# Nanobody Recognition of an SDR Family Oxidoreductase

The target was an SDR family NAD(P)-dependent oxidoreductase from Pseudomonadota.

Target sequence: MQAESDRRVAIVTGAGNGLGKAYAIALARRGVRVVVNDLGSEAEAVAEEIGRFGGEAFAARCSVTDEQAVPAMVADAIGRWGRIDVLINNAGILRSRGFARTELADFKALVDVNLIGAAVCSHAVWEQMRAQGHGRILMTTSEGALYPTPGAAGYAAAKLGLVGLMNSLSAEGAKLSAVSTNGTDLRL

Starting nanobody, numbered sequentially along the chain: QVQLVESGGGSVQAGGSLRLSCAASGYTDDIGVMAWFRQAPGKGDERVAVIDVRFDAANYADSVKGRFTISQDNAKNTVYLQMNSLKPEDTALYYCASIRYGSKSPDDYNWGQGTQVTVSS

Computed backbone of the complex, before any changes:
Amino acid sequence: MQAESDRRVAIVTGAGNGLGKAYAIALARRGVRVVVNDLGSEAEAVAEEIGRFGGEAFAARCSVTDEQAVPAMVADAIGRWGRIDVLINNAGILRSRGFARTELADFKALVDVNLIGAAVCSHAVWEQMRAQGHGRILMTTSEGALYPTPGAAGYAAAKLGLVGLMNSLSAEGAKLSAVSTNGTDLRL
Amino acid sequence: QVQLVESGGGSVQAGGSLRLSCAASGYTDDIGVMAWFRQAPGKGDERVAVIDVRFDAANYADSVKGRFTISQDNAKNTVYLQMNSLKPEDTALYYCASIRYGSKSPDDYNWGQGTQVTVSS
Repeated sequence: MQAESDRRVAIVTGAGNGLGKAYAIALARRGVRVVVNDLGSEAEAVAEEIGRFGGEAFAARCSVTDEQAVPAMVADAIGRWGRIDVLINNAGILRSRGFARTELADFKALVDVNLIGAAVCSHAVWEQMRAQGHGRILMTTSEGALYPTPGAAGYAAAKLGLVGLMNSLSAEGAKLSAVSTNGTDLRL
Repeated sequence: QVQLVESGGGSVQAGGSLRLSCAASGYTDDIGVMAWFRQAPGKGDERVAVIDVRFDAANYADSVKGRFTISQDNAKNTVYLQMNSLKPEDTALYYCASIRYGSKSPDDYNWGQGTQVTVSS
């Protein structure tokens, strides 16, 4: 086991179920301390599951688009564990509908959660990771952003936007960022 | 180097209020997070509140949520802990920490000496 003072710290957004939960559990089994972010009580359930196998985690119930709650979550992690080594921007929503019938509020929500939420979280950890000289920010993208399917306009726009955000952040701090496609090749 | 000086501790009856201050001096430009901790007799350290200085964003331990408020005055490099509805179990040595950008572990924190809070029933 890693010494307590040397253990890495990860934040996983949308970690209450699905791929986010899988990332959180995999990291915790490797001895990483995990912030389990999600909107609902699923975050607490995942943190409890991690605790049951001897891992270390806490739940952070907040929207990734909340520009006050996200920095508070980051400050809590820093205050608790003193470092942040990994951010996995996994939170996202999908709402399928043909473009002519898409309500623009749903389109905005898709961009907000899937793209702006990643920017909010990445911004919140940026200075800590940059000053550490170490950190990894992972964006969960999708091949569907390049090969459009009917009904996915907002999702595709947001996911392709993540590629642009990732490239820009990589230019500013190359060792701090990585791109992951839809959970099929996540290397940490 | 950052020096932290706490003040505002003392004795109060249950239900009362106290306001703690933590004044930072020295090389304060790098401070990213300020936190309040407490150590009750015979217990380990508990982090009760944290604030991100840049975002003015606060988080609280469940044990104090709704009763304690952390705030800051950036012009004075000072953070405060307003403690309301105090209970005997809040009796502890309260101390602050500053956490600069680039921290890699709690060993990198700057710690204050602490101020005693005693809540009598």

All structures here were computed rather than measured, so every effect on binding should be read as a prediction.

## Candidate 1: R100->N + Y109->D

R100->N + Y109->D, both in the nanobody's CDR3, was predicted to be strongly deleterious. R100 had only grazed target Q128, whereas Y109 had rested on target G82 and hydrogen-bonded to the backbone of I78, G79 and G82, where a helix ends. The variant could not be placed reliably on the target. Trading that aromatic ring for a short, charged side chain was a plausible cause, but the mutations were not tested separately.

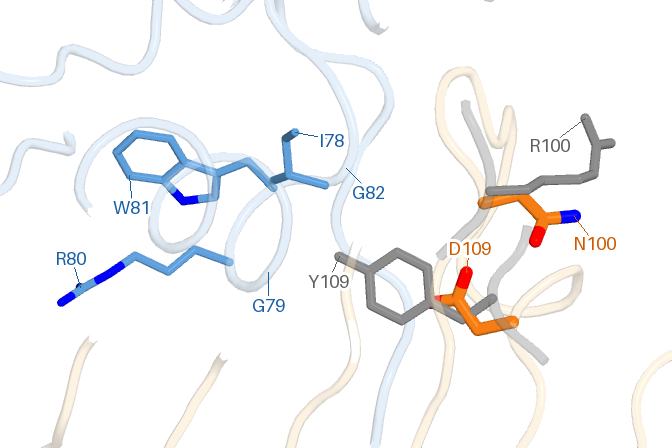
R100->N + Y109->D, with target I78 through G82; old side chains are gray, new ones orange and target residues blue. Only one of the repeated predictions is pictured each time, with dashes for its possible hydrogen bonds; a bond that most other predictions lack is treated as absent in the text.

## Candidate 2: I99->V

With I99->V in CDR3, predicted affinity decreased. Both side chains lay against target I78, but elsewhere nanobody F55 lost its backbone hydrogen bond to target Q68. Valine is one carbon smaller and may have filled this hydrophobic contact less well.

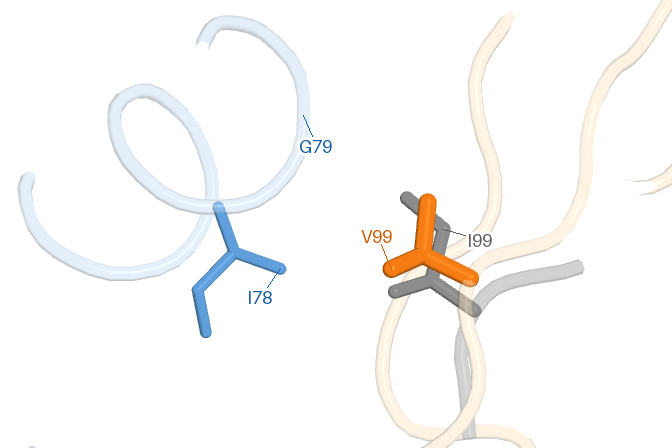
I99->V beside target I78 and G79.

## Candidate 3: G102->V

Computed binding went down sharply with G102->V. This CDR3 glycine had skimmed Q128, A131 and Q132 on a second target helix, and with valine no dependable complex emerged. Glycine takes little room and allows backbone angles that a branched residue resists; either property could have mattered.

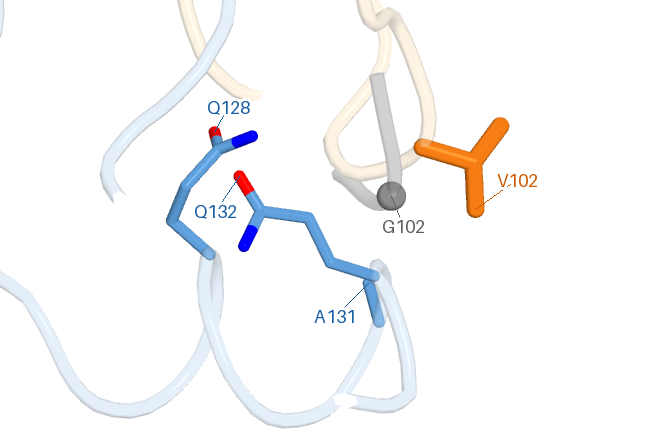
G102->V near target Q128, A131 and Q132.

## Candidate 4: K104->N

K104->N in CDR3 was predicted to be neutral and was not retained. Lysine had hydrogen-bonded through its own backbone to target R83, and had both leaned on Q132 and bonded to its backbone. Asparagine merely brushed target S5, W81, G82 and R83. Nanobody Y101 gained contact with target I78, while V50, F55 and S103 lost interactions. Lysine's particular contacts therefore seemed dispensable.

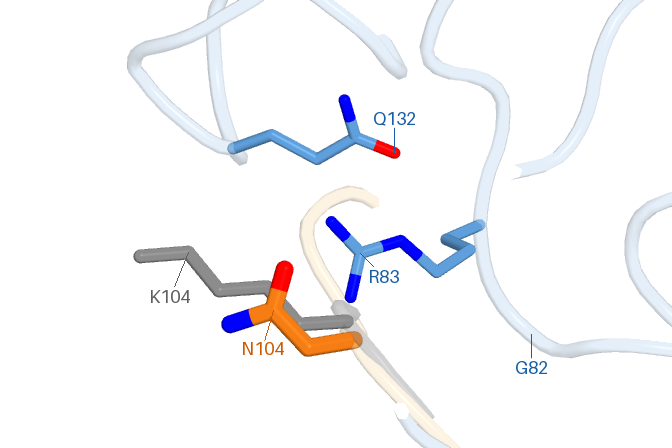
K104->N with target G82, R83 and Q132.

## Candidate 5: V33->P

The CDR1 mutation V33->P was predicted to be very harmful. Valine had sat against A75 and I78, a nonpolar patch on the target's first helix, and the proline variant had no trustworthy binding orientation. Proline is also nonpolar, but it restricts the backbone and lacks an amide hydrogen, so it may have distorted the loop.

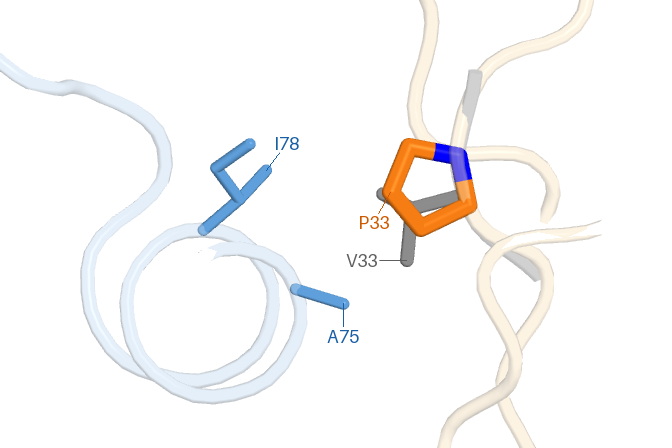
V33->P next to target A75 and I78.

## Candidate 6: Y109->W

Y109->W was predicted to boost binding and became the best design so far. Tryptophan gave up tyrosine's hydrogen bonds to the target backbone and lay on G79 instead of G82. Nanobody R47 and N59 gained hydrogen bonds to the backbone of target G79 and A72, respectively, although V33 lost contact with target A75 and V50 with D76. Glycine leaves a helix backbone exposed to a flat ring, which may have suited the broad indole.

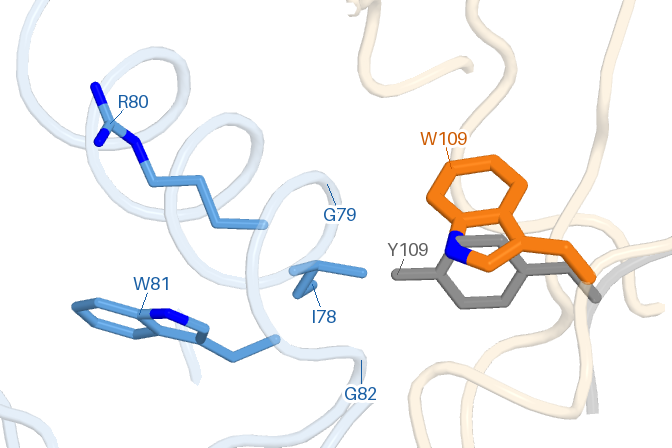
Y109->W with target I78 through G82.

## Candidate 7: I99->Y

Added to the W109 design, I99->Y was predicted to diminish binding. Isoleucine had by then only lightly touched target I78 and G82. Tyrosine pressed against both and against Q128, hydrogen-bonding to Q128 and the G82 backbone. However, nanobody S103 lost its own bond to G82, suggesting that the new contacts came at the expense of the loop's existing fit.

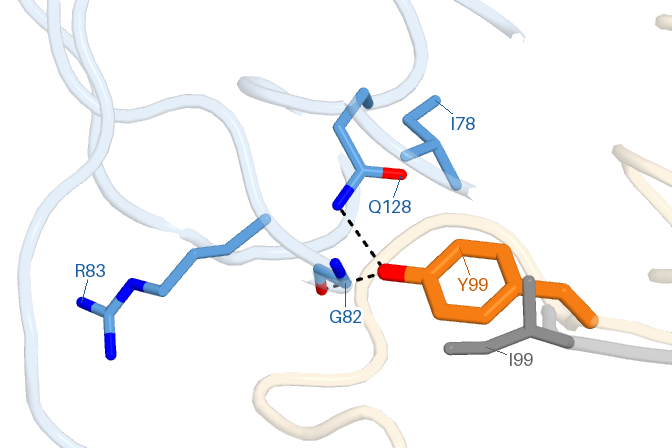
I99->Y among target I78, G82, R83 and Q128.

## Candidate 8: K104->Y

Predicted affinity fell steeply with K104->Y. Lysine had engaged target R83 and Q132, whereas the tyrosine variant yielded no credible complex. Since asparagine had been tolerated, the bulky, rigid ring was a likelier problem than the loss of charge.

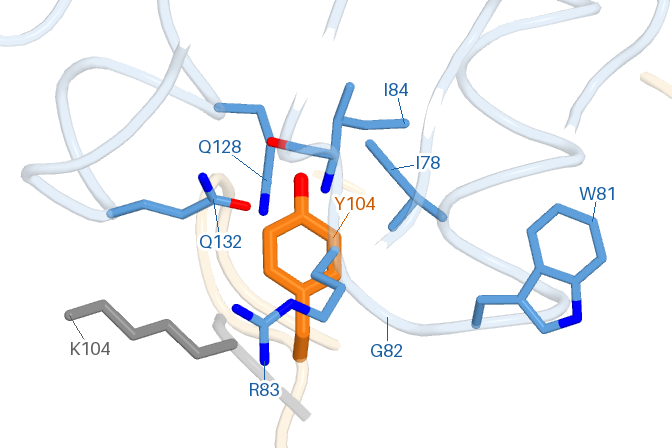
K104->Y laid onto the earlier design's pose, near target W81, G82, R83 and Q132.

## Candidate 9: Y101->E + G102->L

The CDR3 pair Y101->E + G102->L was predicted to be highly deleterious. Y101 had lain along target E127 and Q128, and the G102 backbone had hydrogen-bonded to Q128. The variant's placement was too uncertain to assign contacts. Glutamate could have been repelled by E127, and leucine could have crowded the glycine site, but their effects could not be separated.

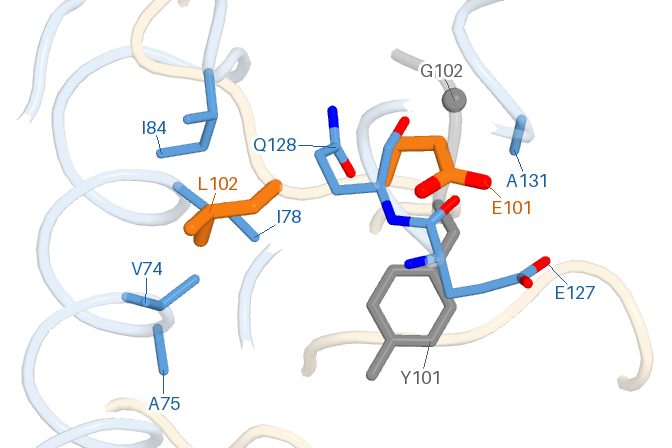
Y101->E + G102->L laid onto the earlier design's pose, near target I78, E127, Q128 and A131.

## Candidate 10: Y101->L

Y101->L was predicted to be beneficial, and it joined W109 in the best design so far. Leucine kept tyrosine's contacts with target E127 and Q128 and also reached A131. A compact aliphatic group apparently fitted well against the alanine methyl and the carbon portions of those polar side chains.

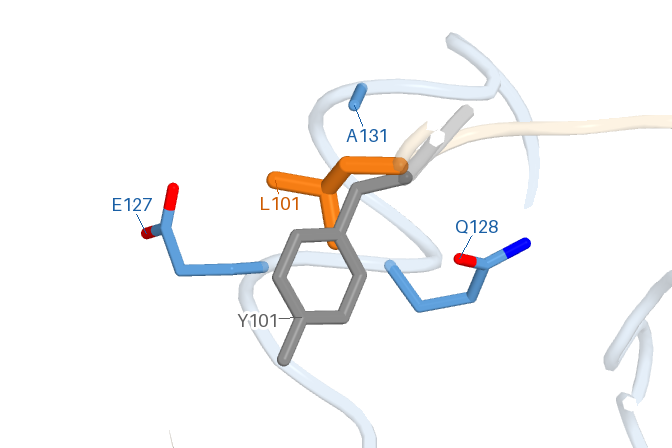
Y101->L against target E127, Q128 and A131.

## Candidate 11: V50->K

With V50->K in CDR2, computed binding went far down. Valine had rested on target A75, and lysine left the complex without a reliable arrangement. Although the acidic target D76 was nearby, burying a long, charged side chain over alanine was probably costly.

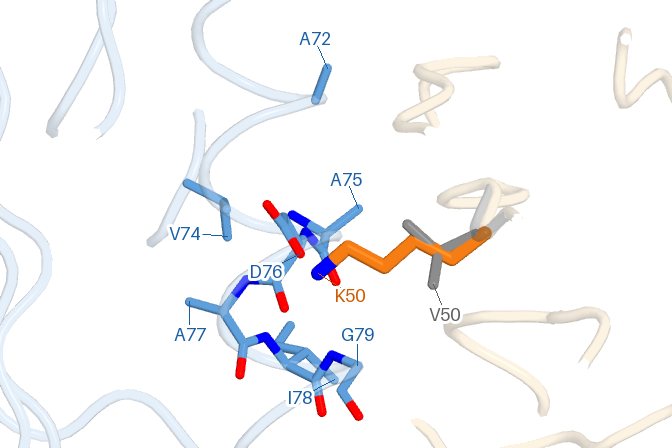
V50->K laid onto the earlier design's pose, near target A72, A75 and D76.

## Candidate 12: A58->W

A58->W in CDR2 was predicted to be harmless, but without a clear gain it was set aside. Alanine had scarcely met target A72, while tryptophan reached Q68. Nanobody V33 regained target A75 and S105 formed a backbone hydrogen bond with G82, but N59 lost its bond to A72 and P106 its contact with target S5. The position seemed peripheral enough to accommodate bulk.

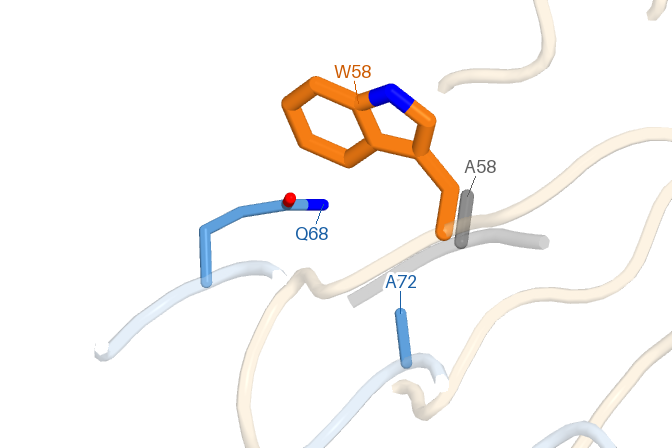
A58->W near target Q68 and A72.

## Candidate 13: I99->L + W109->Y

Predicted affinity increased with I99->L + W109->Y, which became the best design so far and retained L101. Leucine settled against target I78, which isoleucine had only grazed. The restored tyrosine stayed on target G79 and added a hydrogen bond to its backbone. Nanobody K104 and S105 gained backbone-to-backbone bonds with target G82, while P106 lost contact with S5. The loop may have seated better as a whole, though neither mutation could be credited alone.

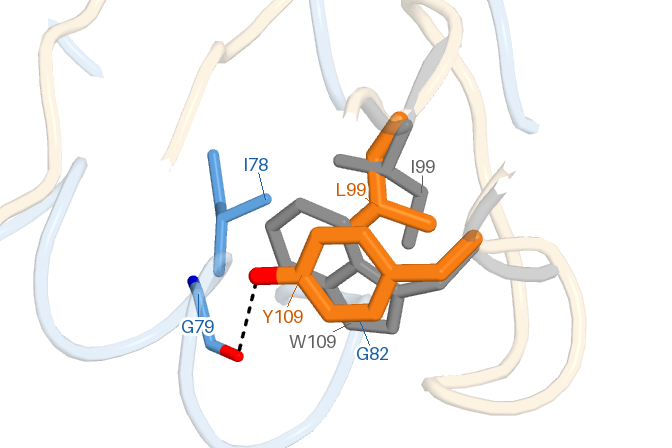
I99->L + W109->Y with target I78, G79 and G82.

## Candidate 14: F55->M

Computed binding was essentially unchanged by F55->M in CDR2, so phenylalanine stayed. Its ring had covered target P71, H123 and A124, spanning both helices. Methionine kept P71 and H123, suggesting that a flexible hydrophobic side chain could do much the same job.

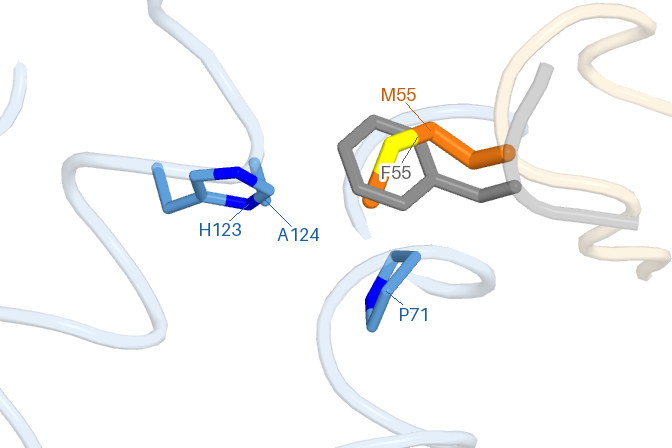
F55->M with target P71, H123 and A124.

## Candidate 15: A57->W

A57->W in CDR2 was predicted to diminish binding greatly. Alanine had fitted against target P71 and A72, whereas tryptophan contacted P71 and A124. Nanobody F55 lost its contacts with P71, H123 and A124, apparently displaced by the indole. A new salt bridge from nanobody R54 to target E127 and packing of N59 on A72 did not compensate.

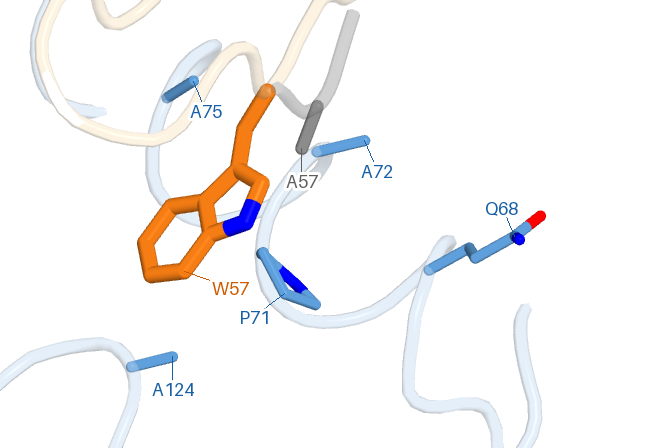
A57->W near target P71, A72 and A124.

## Candidate 16: S103->R

S103->R in CDR3 was predicted to be severely harmful. Serine had hydrogen-bonded to the backbone of target G82 and, through its own backbone, to Q128. Arginine made only glancing contact with these and with target R83 and Q132. Nanobody K104 gained packing on R83, but it and S105 lost their backbone bonds to G82. The long side chain probably pushed the loop out of position.

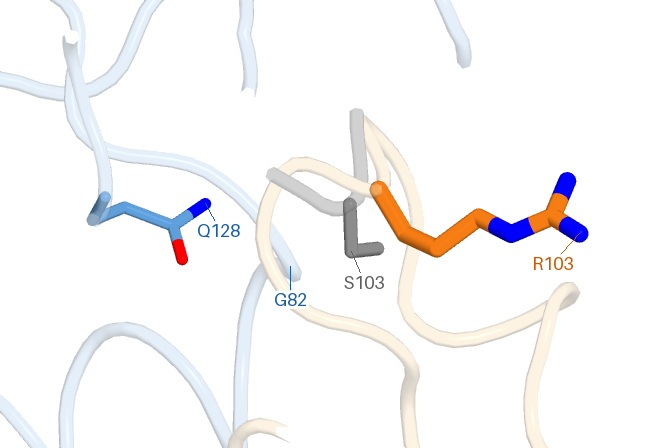
S103->R between target G82 and Q128.

## The final design and the target's preferences

Candidate 13 was the best overall, with a confidently modeled interface and much stronger predicted binding than the starting nanobody. Its net mutations were I99->L + Y101->L.

Final nanobody: QVQLVESGGGSVQAGGSLRLSCAASGYTDDIGVMAWFRQAPGKGDERVAVIDVRFDAANYADSVKGRFTISQDNAKNTVYLQMNSLKPEDTALYYCASLRLGSKSPDDYNWGQGTQVTVSS

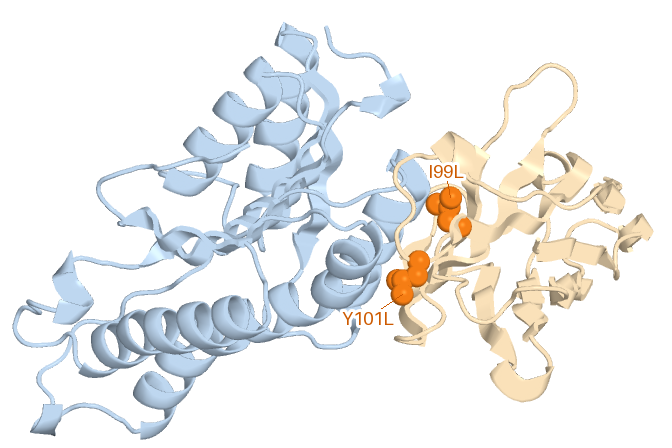
The whole final complex, with the target pale blue, the nanobody pale orange and side chains that differ from the start shown as orange spheres.

The predictions favored nonpolar side chains fitted closely to the target's two helices: nanobody V33 and L99 on target I78, V50 on A75, L101 on E127 and A131, and phenylalanine or methionine at 55 on P71 and H123. An aromatic residue at nanobody position 109 suited target G79, with tryptophan preferred early and tyrosine present alongside L99 in the end.

Polar recognition relied largely on the target's backbone, with nanobody S103, K104 and S105 all bonding to G82. Nanobody R47 formed a salt bridge with target D76 and N59 bonded to A72, although neither was varied.

The models favored keeping nanobody A57, G102 and S103 small. They disfavored proline at 33, lysine at 50, valine or tyrosine at 99 and tyrosine at 104, as well as the paired mutations that put acidic residues at 101 or 109. Added contacts did not raise predicted affinity when they came with the loss of a neighbor's hold on the target, as with Y99 and W57.